Fitting a minibinder to the succinate dehydrogenase iron-sulfur subunit

How does a small helical protein grip a surface where short hydrophobic side chains mingle with polar groups and exposed backbone? It has to cover the greasy parts without stranding buried polar atoms. The target is the succinate dehydrogenase iron-sulfur subunit from Enterobacteriaceae, and the binder has 91 residues. All structures and outcomes here are computed, and none is measured.

Target sequence: MGTTRWEKRNIAEAIPIWKEELCTQCNHCVAACPHSAIRAKVVSPEAMEHAPASLHSLDVKSRDMRGQKYVLQVAPEDCTGCNLCVEVCPAKDRQNPEIKAINMMSRP

Starting binder: HLYELFERRFRGSGRAYQLVSIIFLNGDIFGVDFDDLAALFDGSPSSRRFVRRIRRRMVRYFRRQLKRRVARRVIRNINYRFDEFLRYLDQ

Folding the sequences together gives this model.
């Protein structure tokens, strides 16, 4: 079906995965995503008590929201695999600068 | 709480919601005083000037931080979000 390639294939082989321990909460990836697949949320500690244990969070760095939690979420169904979020991420691992706070990784 | 009010107002628009999150979390980089953020709700001419100032500063920031081709793509996405945000202010 060469003539219908304009229908989007939503199957990205690799999607962004958040490595929260490196994240500086700059939100470059949120700003960059053309499909709004990457979302930053501010969540109360009380709401986090009811969240799944697998949900990763950080203490919010902004002084104006001290005491809140920062969560970065990726909607994989909206991701096209374009890599722009990784390109704009400034937060690198010191020993392995190819590793950032957000990386394209194969779907599980 | 002011962030919770923004979240409720913009929950139905992913682009506007994401823009609000960036402004609340990183507004100091763009010269936004947190105490002034309530002005974003009222849709007044001064509120719109405030939004346009934030847009200009955000655009300038990404032009300086990124290579030209990447910056152009990011700025296009930012402008779409600001357009949606301005529409929500009219509601």
């Amino acid at each position: 079906m060469g003539t219908t390639r304009w229908e989007k294939r939503n199957i990205a082989e690799a999607i962004p995965i958040w490595k929260e321990e490196l994240c500086t909460q700059c939100n470059h990836c949120v700003a960059a995503c053309p499909h709004s697949a990457i979302r930053a949320k501010v969540v109360s500690p009380e709401a986090m008590e009811h969240a799944p244990a697998s949900l990763h969070s950080l203490d919010v760095k902004s002084r104006d929201m001290r005491g809140q939690k920062y969560v970065l979420q990726v909607a994989p169904e909206d991701c096209t695999g374009c890599n722009l979020c990784v390109e704009v991420c400034p937060a690198k691992d010191r020993q392995n600068p190819e590793i950032k706070a957000i990386n394209m990784m194969s779907r599980p | 709480h002011l962030y919770e009010l923004f979240e409720r107002r913009f929950r139905g628009s992913g682009r506007a919601y994401q823009l609000v999150s960036i402004i609340f979390l990183n507004g100091d980089i763009f010269g936004v005083d947190f105490d002034d953020l309530a002005a974003l709700f009222d849709g007044s001419p001064s509120s719109r000037r405030f939004v346009r100032r934030i847009r200009r500063r955000m655009v300038r920031y990404f032009r300086r931080q990124l290579k030209r081709r990447v910056a152009r793509r990011v700025i296009r996405n930012i402008n779409y979000r600001f357009d949606e945000f301005l529409r929500y202010l009219d509601q």

Each candidate adds substitutions to the best binder so far, the incumbent, and is compared with it.

1. What do p.Tyr3Met and p.Leu66Phe do to affinity? They raise it, by prediction. Met3 covers the target's Val42 and Met65, as tyrosine did. In a binder loop, Phe66 keeps leucine's contact with target Val88 and also reaches His28, plausibly thanks to its broad ring. This candidate becomes the incumbent.

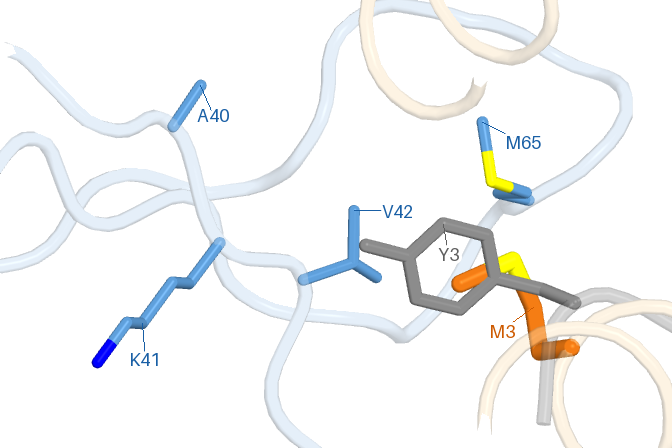
p.Tyr3Met beside target Val42 and Met65, with the old side chain gray, the new one orange and target residues blue. Each close-up shows one of several predicted models, with close polar atoms joined by dashes; the text counts only contacts that most of the models share.

2. Does a variant with p.Ile22Ser and p.Phe66Met bind better or worse? Far worse, in the model. Ile22, on the binder's second helix, rested against target Val30 and Ala31; serine gives up Ala31, though its backbone hydrogen-bonds to Asn27. Met66 still meets target His28 and Val88. Lost hydrophobic cover could explain the drop.

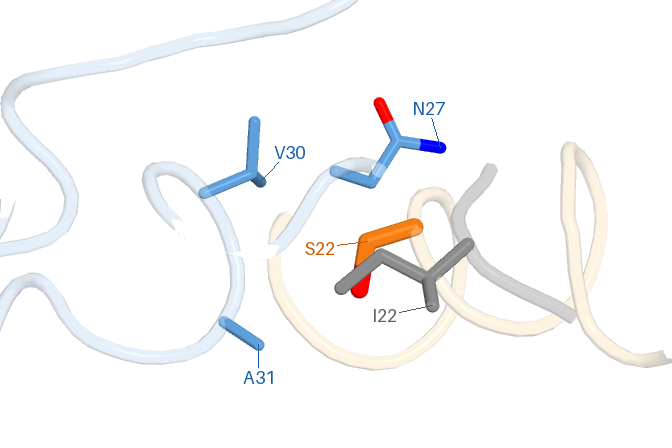
p.Ile22Ser with target Asn27, Val30 and Ala31.

3. Were the binder to carry p.Gln18Ser, p.Phe62Tyr and p.Arg81Met, how would it fare? Better, the prediction says. Ser18 retreats from target Val30 and Arg39, while Tyr62 keeps Ala31 but leaves His28. Met81 gives up arginine's hydrogen bonds to target Ser36 and nearby backbone, yet stays against Ala31, perhaps sparing the cost of burying a charge. All three enter the incumbent, with credit unresolved.

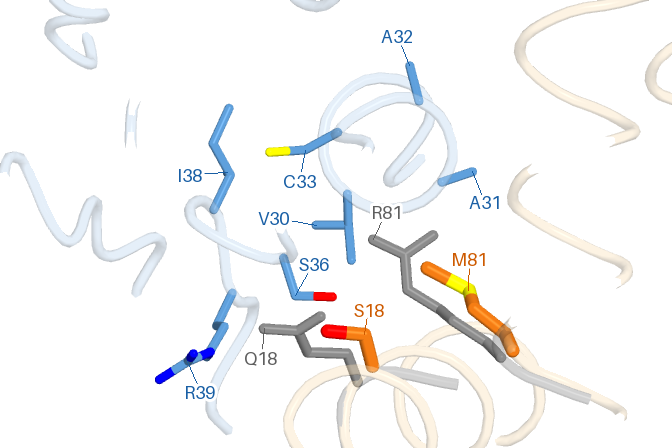
p.Arg81Met and p.Gln18Ser near target Val30, Ala31, Ser36 and Arg39.

4. Would p.Met3Tyr and p.Ile22Leu make the binder better? Probably not; predicted binding looks unchanged. Tyr3 adds a hydrogen bond to the target's Val42 backbone. Leu22 preserves isoleucine's cover of target Val30 and Ala31 and extends to Asn27, so either shape seems to serve. The incumbent stays.

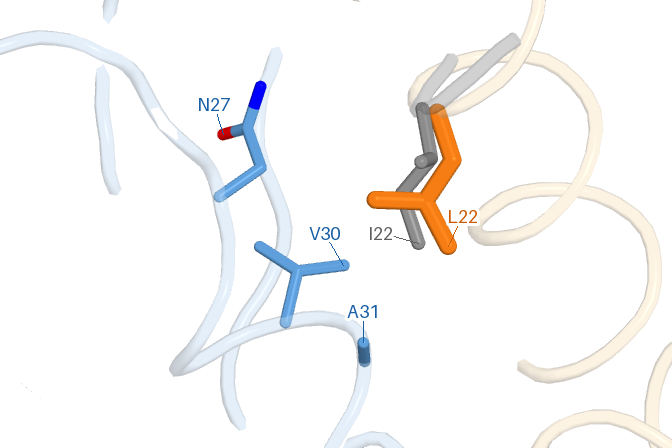
p.Ile22Leu with target Asn27, Val30 and Ala31.

5. If built, would a variant with p.Ser18Thr, p.Ser21Asn and p.Phe34Leu beat the incumbent? It is expected to fall short. Thr18 remains peripheral, and Asn21 gains a hydrogen bond to the target's Ala40 backbone. On the third helix, Phe34 spanned target Asp64 and Met65, whereas leucine reaches only Asp64, a possible source of the loss.

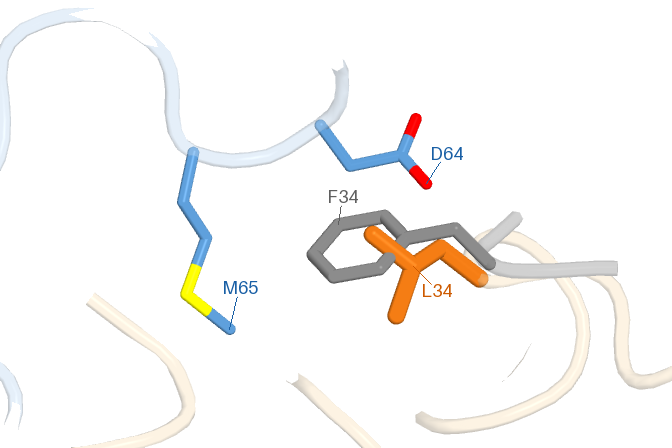
p.Phe34Leu with target Asp64 and Met65.

6. Do p.Phe66Leu and p.Asn77Lys tighten binding? No, modelled binding is weaker. Leu66 holds target Val88 but loses His28. Asn77, on the fifth helix, hydrogen-bonded to the target backbone at Ala31 and Cys33; lysine keeps the Cys33 bond and swaps Ala31 for Ser36. Either substitution could be responsible.

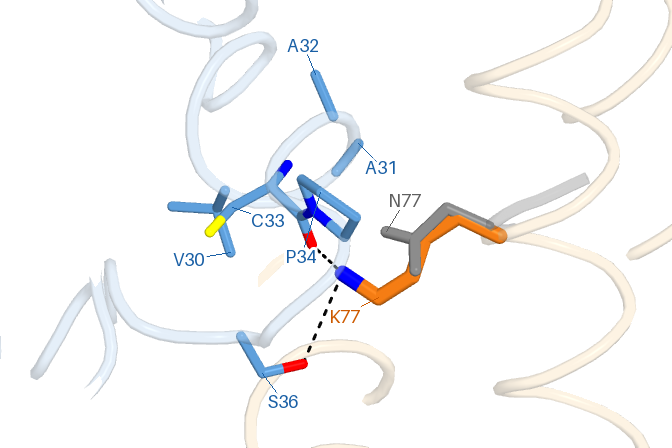
p.Asn77Lys with target Ala31, Cys33 and Ser36.

7. How do p.Arg15Ala, p.Leu25Trp and p.Phe34Leu affect affinity? They reduce predicted affinity sharply. Ala15 trades a bond to the target's Pro34 backbone for one from its own backbone to Ser36, and Leu34 only grazes Asp64. Leu25 nestled among target Val42, Met65 and Tyr70. Tryptophan also reaches Asn27, Ala40 and Val60, but may crowd the site: neighboring binder Asn26 loses its bond to target Gln25.

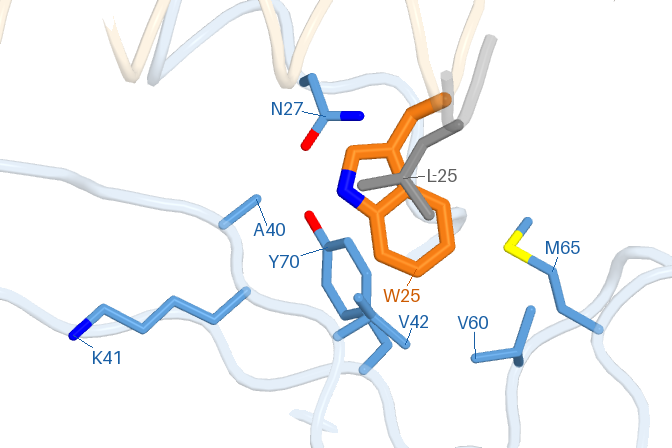
p.Leu25Trp among target Asn27, Ala40, Val42, Val60, Met65 and Tyr70.

8. Is binding better or worse with p.Phe24Tyr and p.Leu25Ala? Much worse, as computed. Tyr24 settles against target Val42 and Met65, where phenylalanine had little purchase. Ala25, however, loses leucine's hold on Val42, Met65 and Tyr70, probably leaving a gap that its neighbor cannot fill.

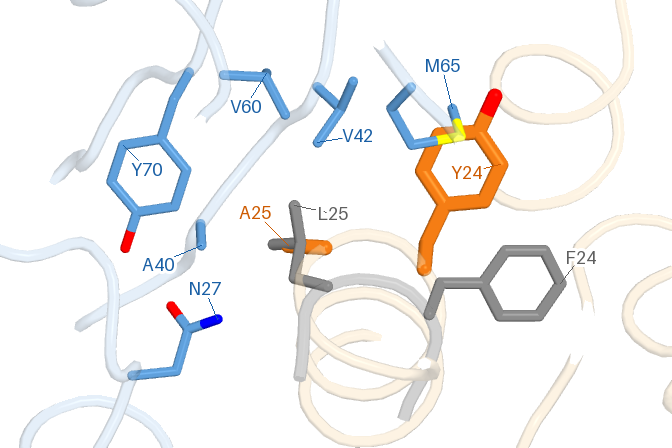
p.Leu25Ala and p.Phe24Tyr with target Val42, Met65 and Tyr70.

9. How would the binder fare with p.Met3Tyr and p.Arg48Leu? Likely on par with the incumbent, by prediction. Tyr3 occupies methionine's place against target Val42 and Met65, and neither residue at binder position 48 engages the target steadily. This second neutral result with Tyr3 suggests that Phe66 mattered more in candidate 1.

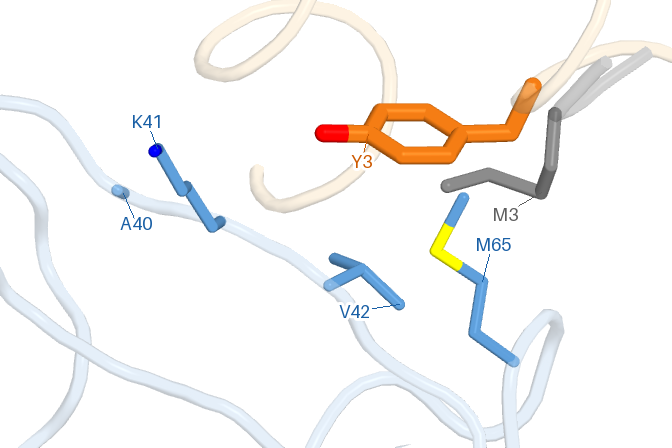
p.Met3Tyr beside target Val42 and Met65.

10. Would p.Arg15Ala, p.Phe34Tyr and p.Tyr61Phe improve the binder? Probably not; modelled binding is about the same. Ala15 again exchanges target Pro34 for Ser36, and Phe61 loses tyrosine's hydrogen bond to His28, so neither original bond appears essential. Tyr34 spans target Asp64 and Met65 just as phenylalanine does.

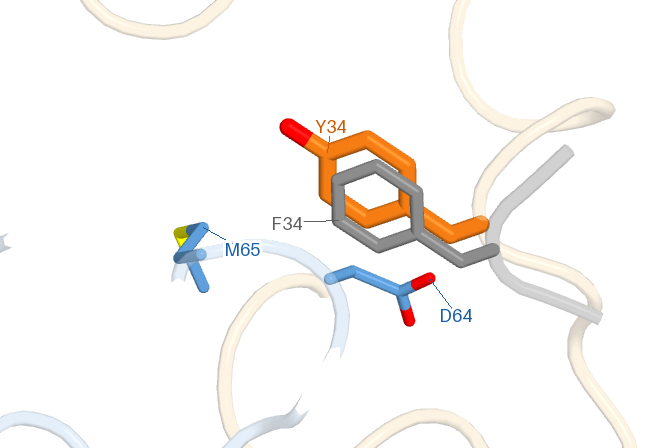
p.Phe34Tyr with target Asp64 and Met65.

11. Would a variant with p.Gly14Ile and p.Phe66Gln outperform the incumbent? The prediction has it falling short. Ile14 leans on target Ser36 and Arg39, which glycine hardly reached, while binder Arg15 loses its bond to Pro34. Gln66 keeps target Val88 and bonds to its backbone but abandons His28. A polar amide may be a poor replacement for the ring.

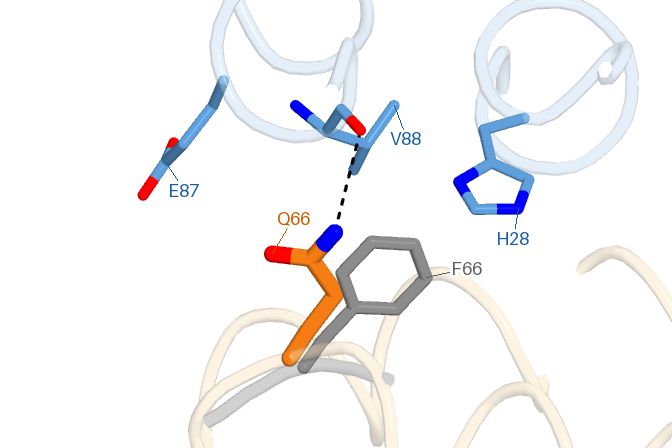
p.Phe66Gln with target His28, Glu87 and Val88.

12. Does the binder hold more tightly with p.Met3His and p.Ile78Ala? No, predicted binding is essentially unchanged. His3 maintains contact with target Val42 and Met65 and bonds to the Val42 backbone. Ala78 surrenders most of isoleucine's contact with target Ala31, perhaps tolerably because other binder residues surround that methyl group.

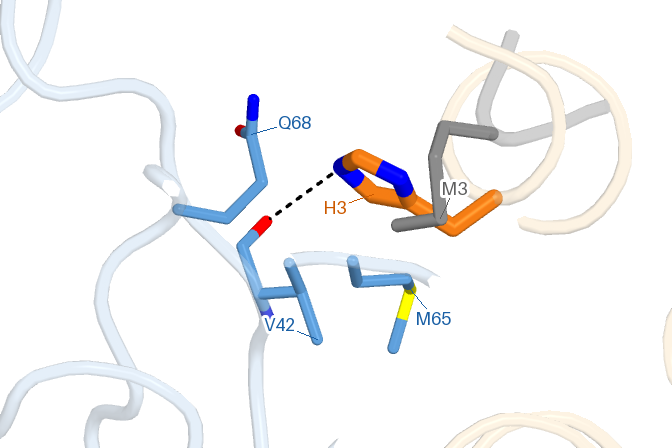
p.Met3His with target Val42, Met65 and Gln68.

13. What do p.Tyr61Phe and p.Met81Gln do to affinity? They lower it, in the model. Phe61 stays against target His28 without the hydrogen bond, and Gln81 only brushes Ala31, where methionine sat firmly. Since Phe61 was tolerated in candidate 10, the polar glutamine is the likelier cause.

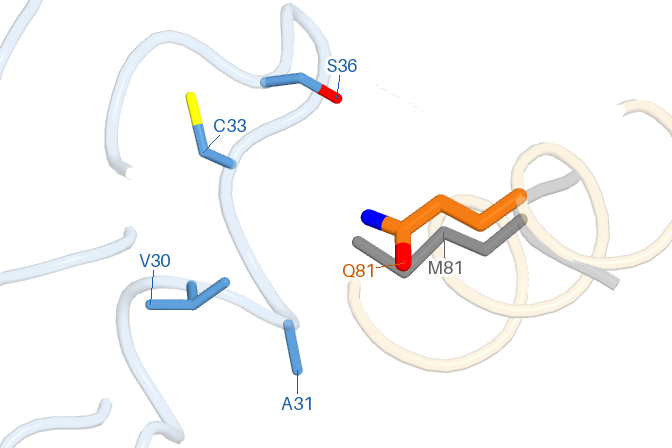
p.Met81Gln with target Val30, Ala31, Cys33 and Ser36.

14. Is a variant with p.Phe66Tyr, p.Val70Met and p.Met81Val stronger or weaker? Far weaker, by prediction. Tyr66 retains the ring's contacts and adds a hydrogen bond to target His28, while Met70 extends from Leu84 to Glu87 and Val88. But Val81 no longer engages the target, and binder Val74 and Ile78 also leave Ala31. Uncovering Ala31 may outweigh the gains.

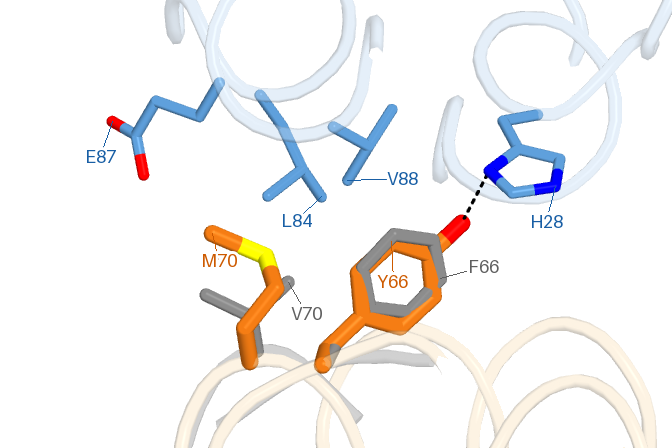
p.Val70Met and p.Phe66Tyr with target His28, Leu84, Glu87 and Val88.

15. Were the binder to carry p.Ser18Asn and p.Phe24Leu, how would it compare? It is expected to be on par. Asn18 meets target Val30 and bonds to the Ile38 backbone, both improvements in contact over serine that bring no evident benefit. Leu24, like phenylalanine, merely skims target Ser62 and Met65.

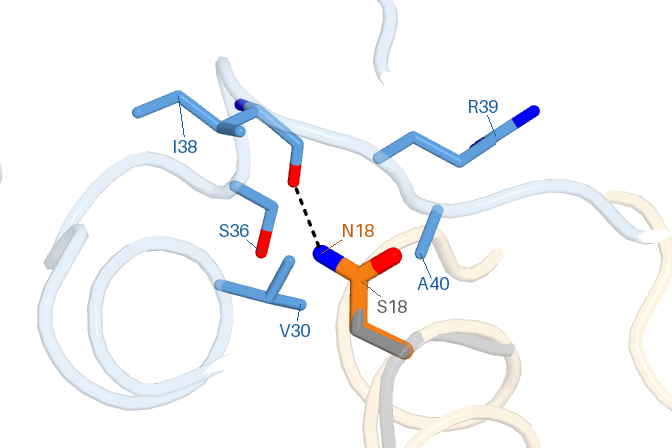
p.Ser18Asn with target Val30, Ser36 and Ile38.

16. Would p.Met3Leu, p.Phe34Tyr and p.Tyr80Ala make a better binder? Probably not; the computed result looks unchanged. Leu3 loses target Val42 and only grazes Met65, suggesting that little depends on this position. Tyr34 again preserves the ring's contacts with target Asp64 and Met65, and binder position 80 has no lasting contact before or after.

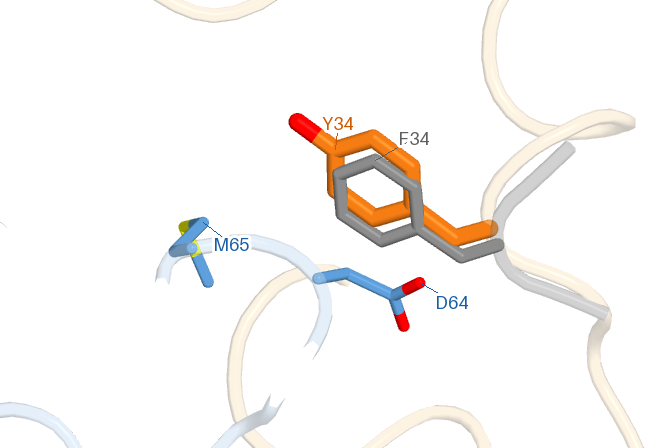
p.Phe34Tyr with target Asp64 and Met65.

The best design overall is candidate 3, carrying p.Tyr3Met, p.Gln18Ser, p.Phe62Tyr, p.Leu66Phe and p.Arg81Met. Its interface is modelled confidently, and it is predicted to bind far better than the starting design.

Final binder: HLMELFERRFRGSGRAYSLVSIIFLNGDIFGVDFDDLAALFDGSPSSRRFVRRIRRRMVRYYRRQFKRRVARRVIRNINYMFDEFLRYLDQ

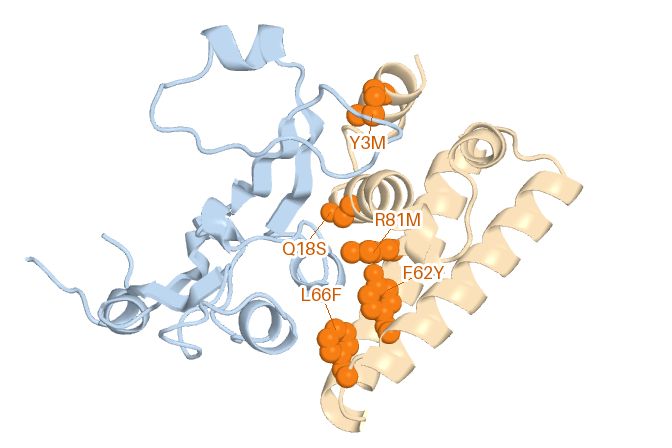
The final complex, with the target pale blue, the binder pale orange and side chains that differ from the start as orange spheres.

So what does this target want? Because substitutions came in groups, each preference is an inference, but the predictions favor well-fitted hydrophobic side chains. On the binder, that means leucine at 25 against target Val42, Met65 and Tyr70; isoleucine or leucine at 22 over Val30 and Ala31; and methionine at 81 against Ala31. They also favor phenylalanine at 66, bridging target His28 and Val88, and phenylalanine or tyrosine at 34, across Asp64 and Met65. Binder Asn26 and Asn77 supply hydrogen bonds to the target backbone and seem worth keeping, while position 3 accepts varied side chains.

The predictions argue against alanine or tryptophan at binder position 25, serine at 22, leucine at 34, and glutamine or valine at 81. Every replacement for Phe66 also appears in a candidate predicted to be weaker. Above all, avoid giving up hydrophobic cover for an extra hydrogen bond, a trade that does not pay in these models.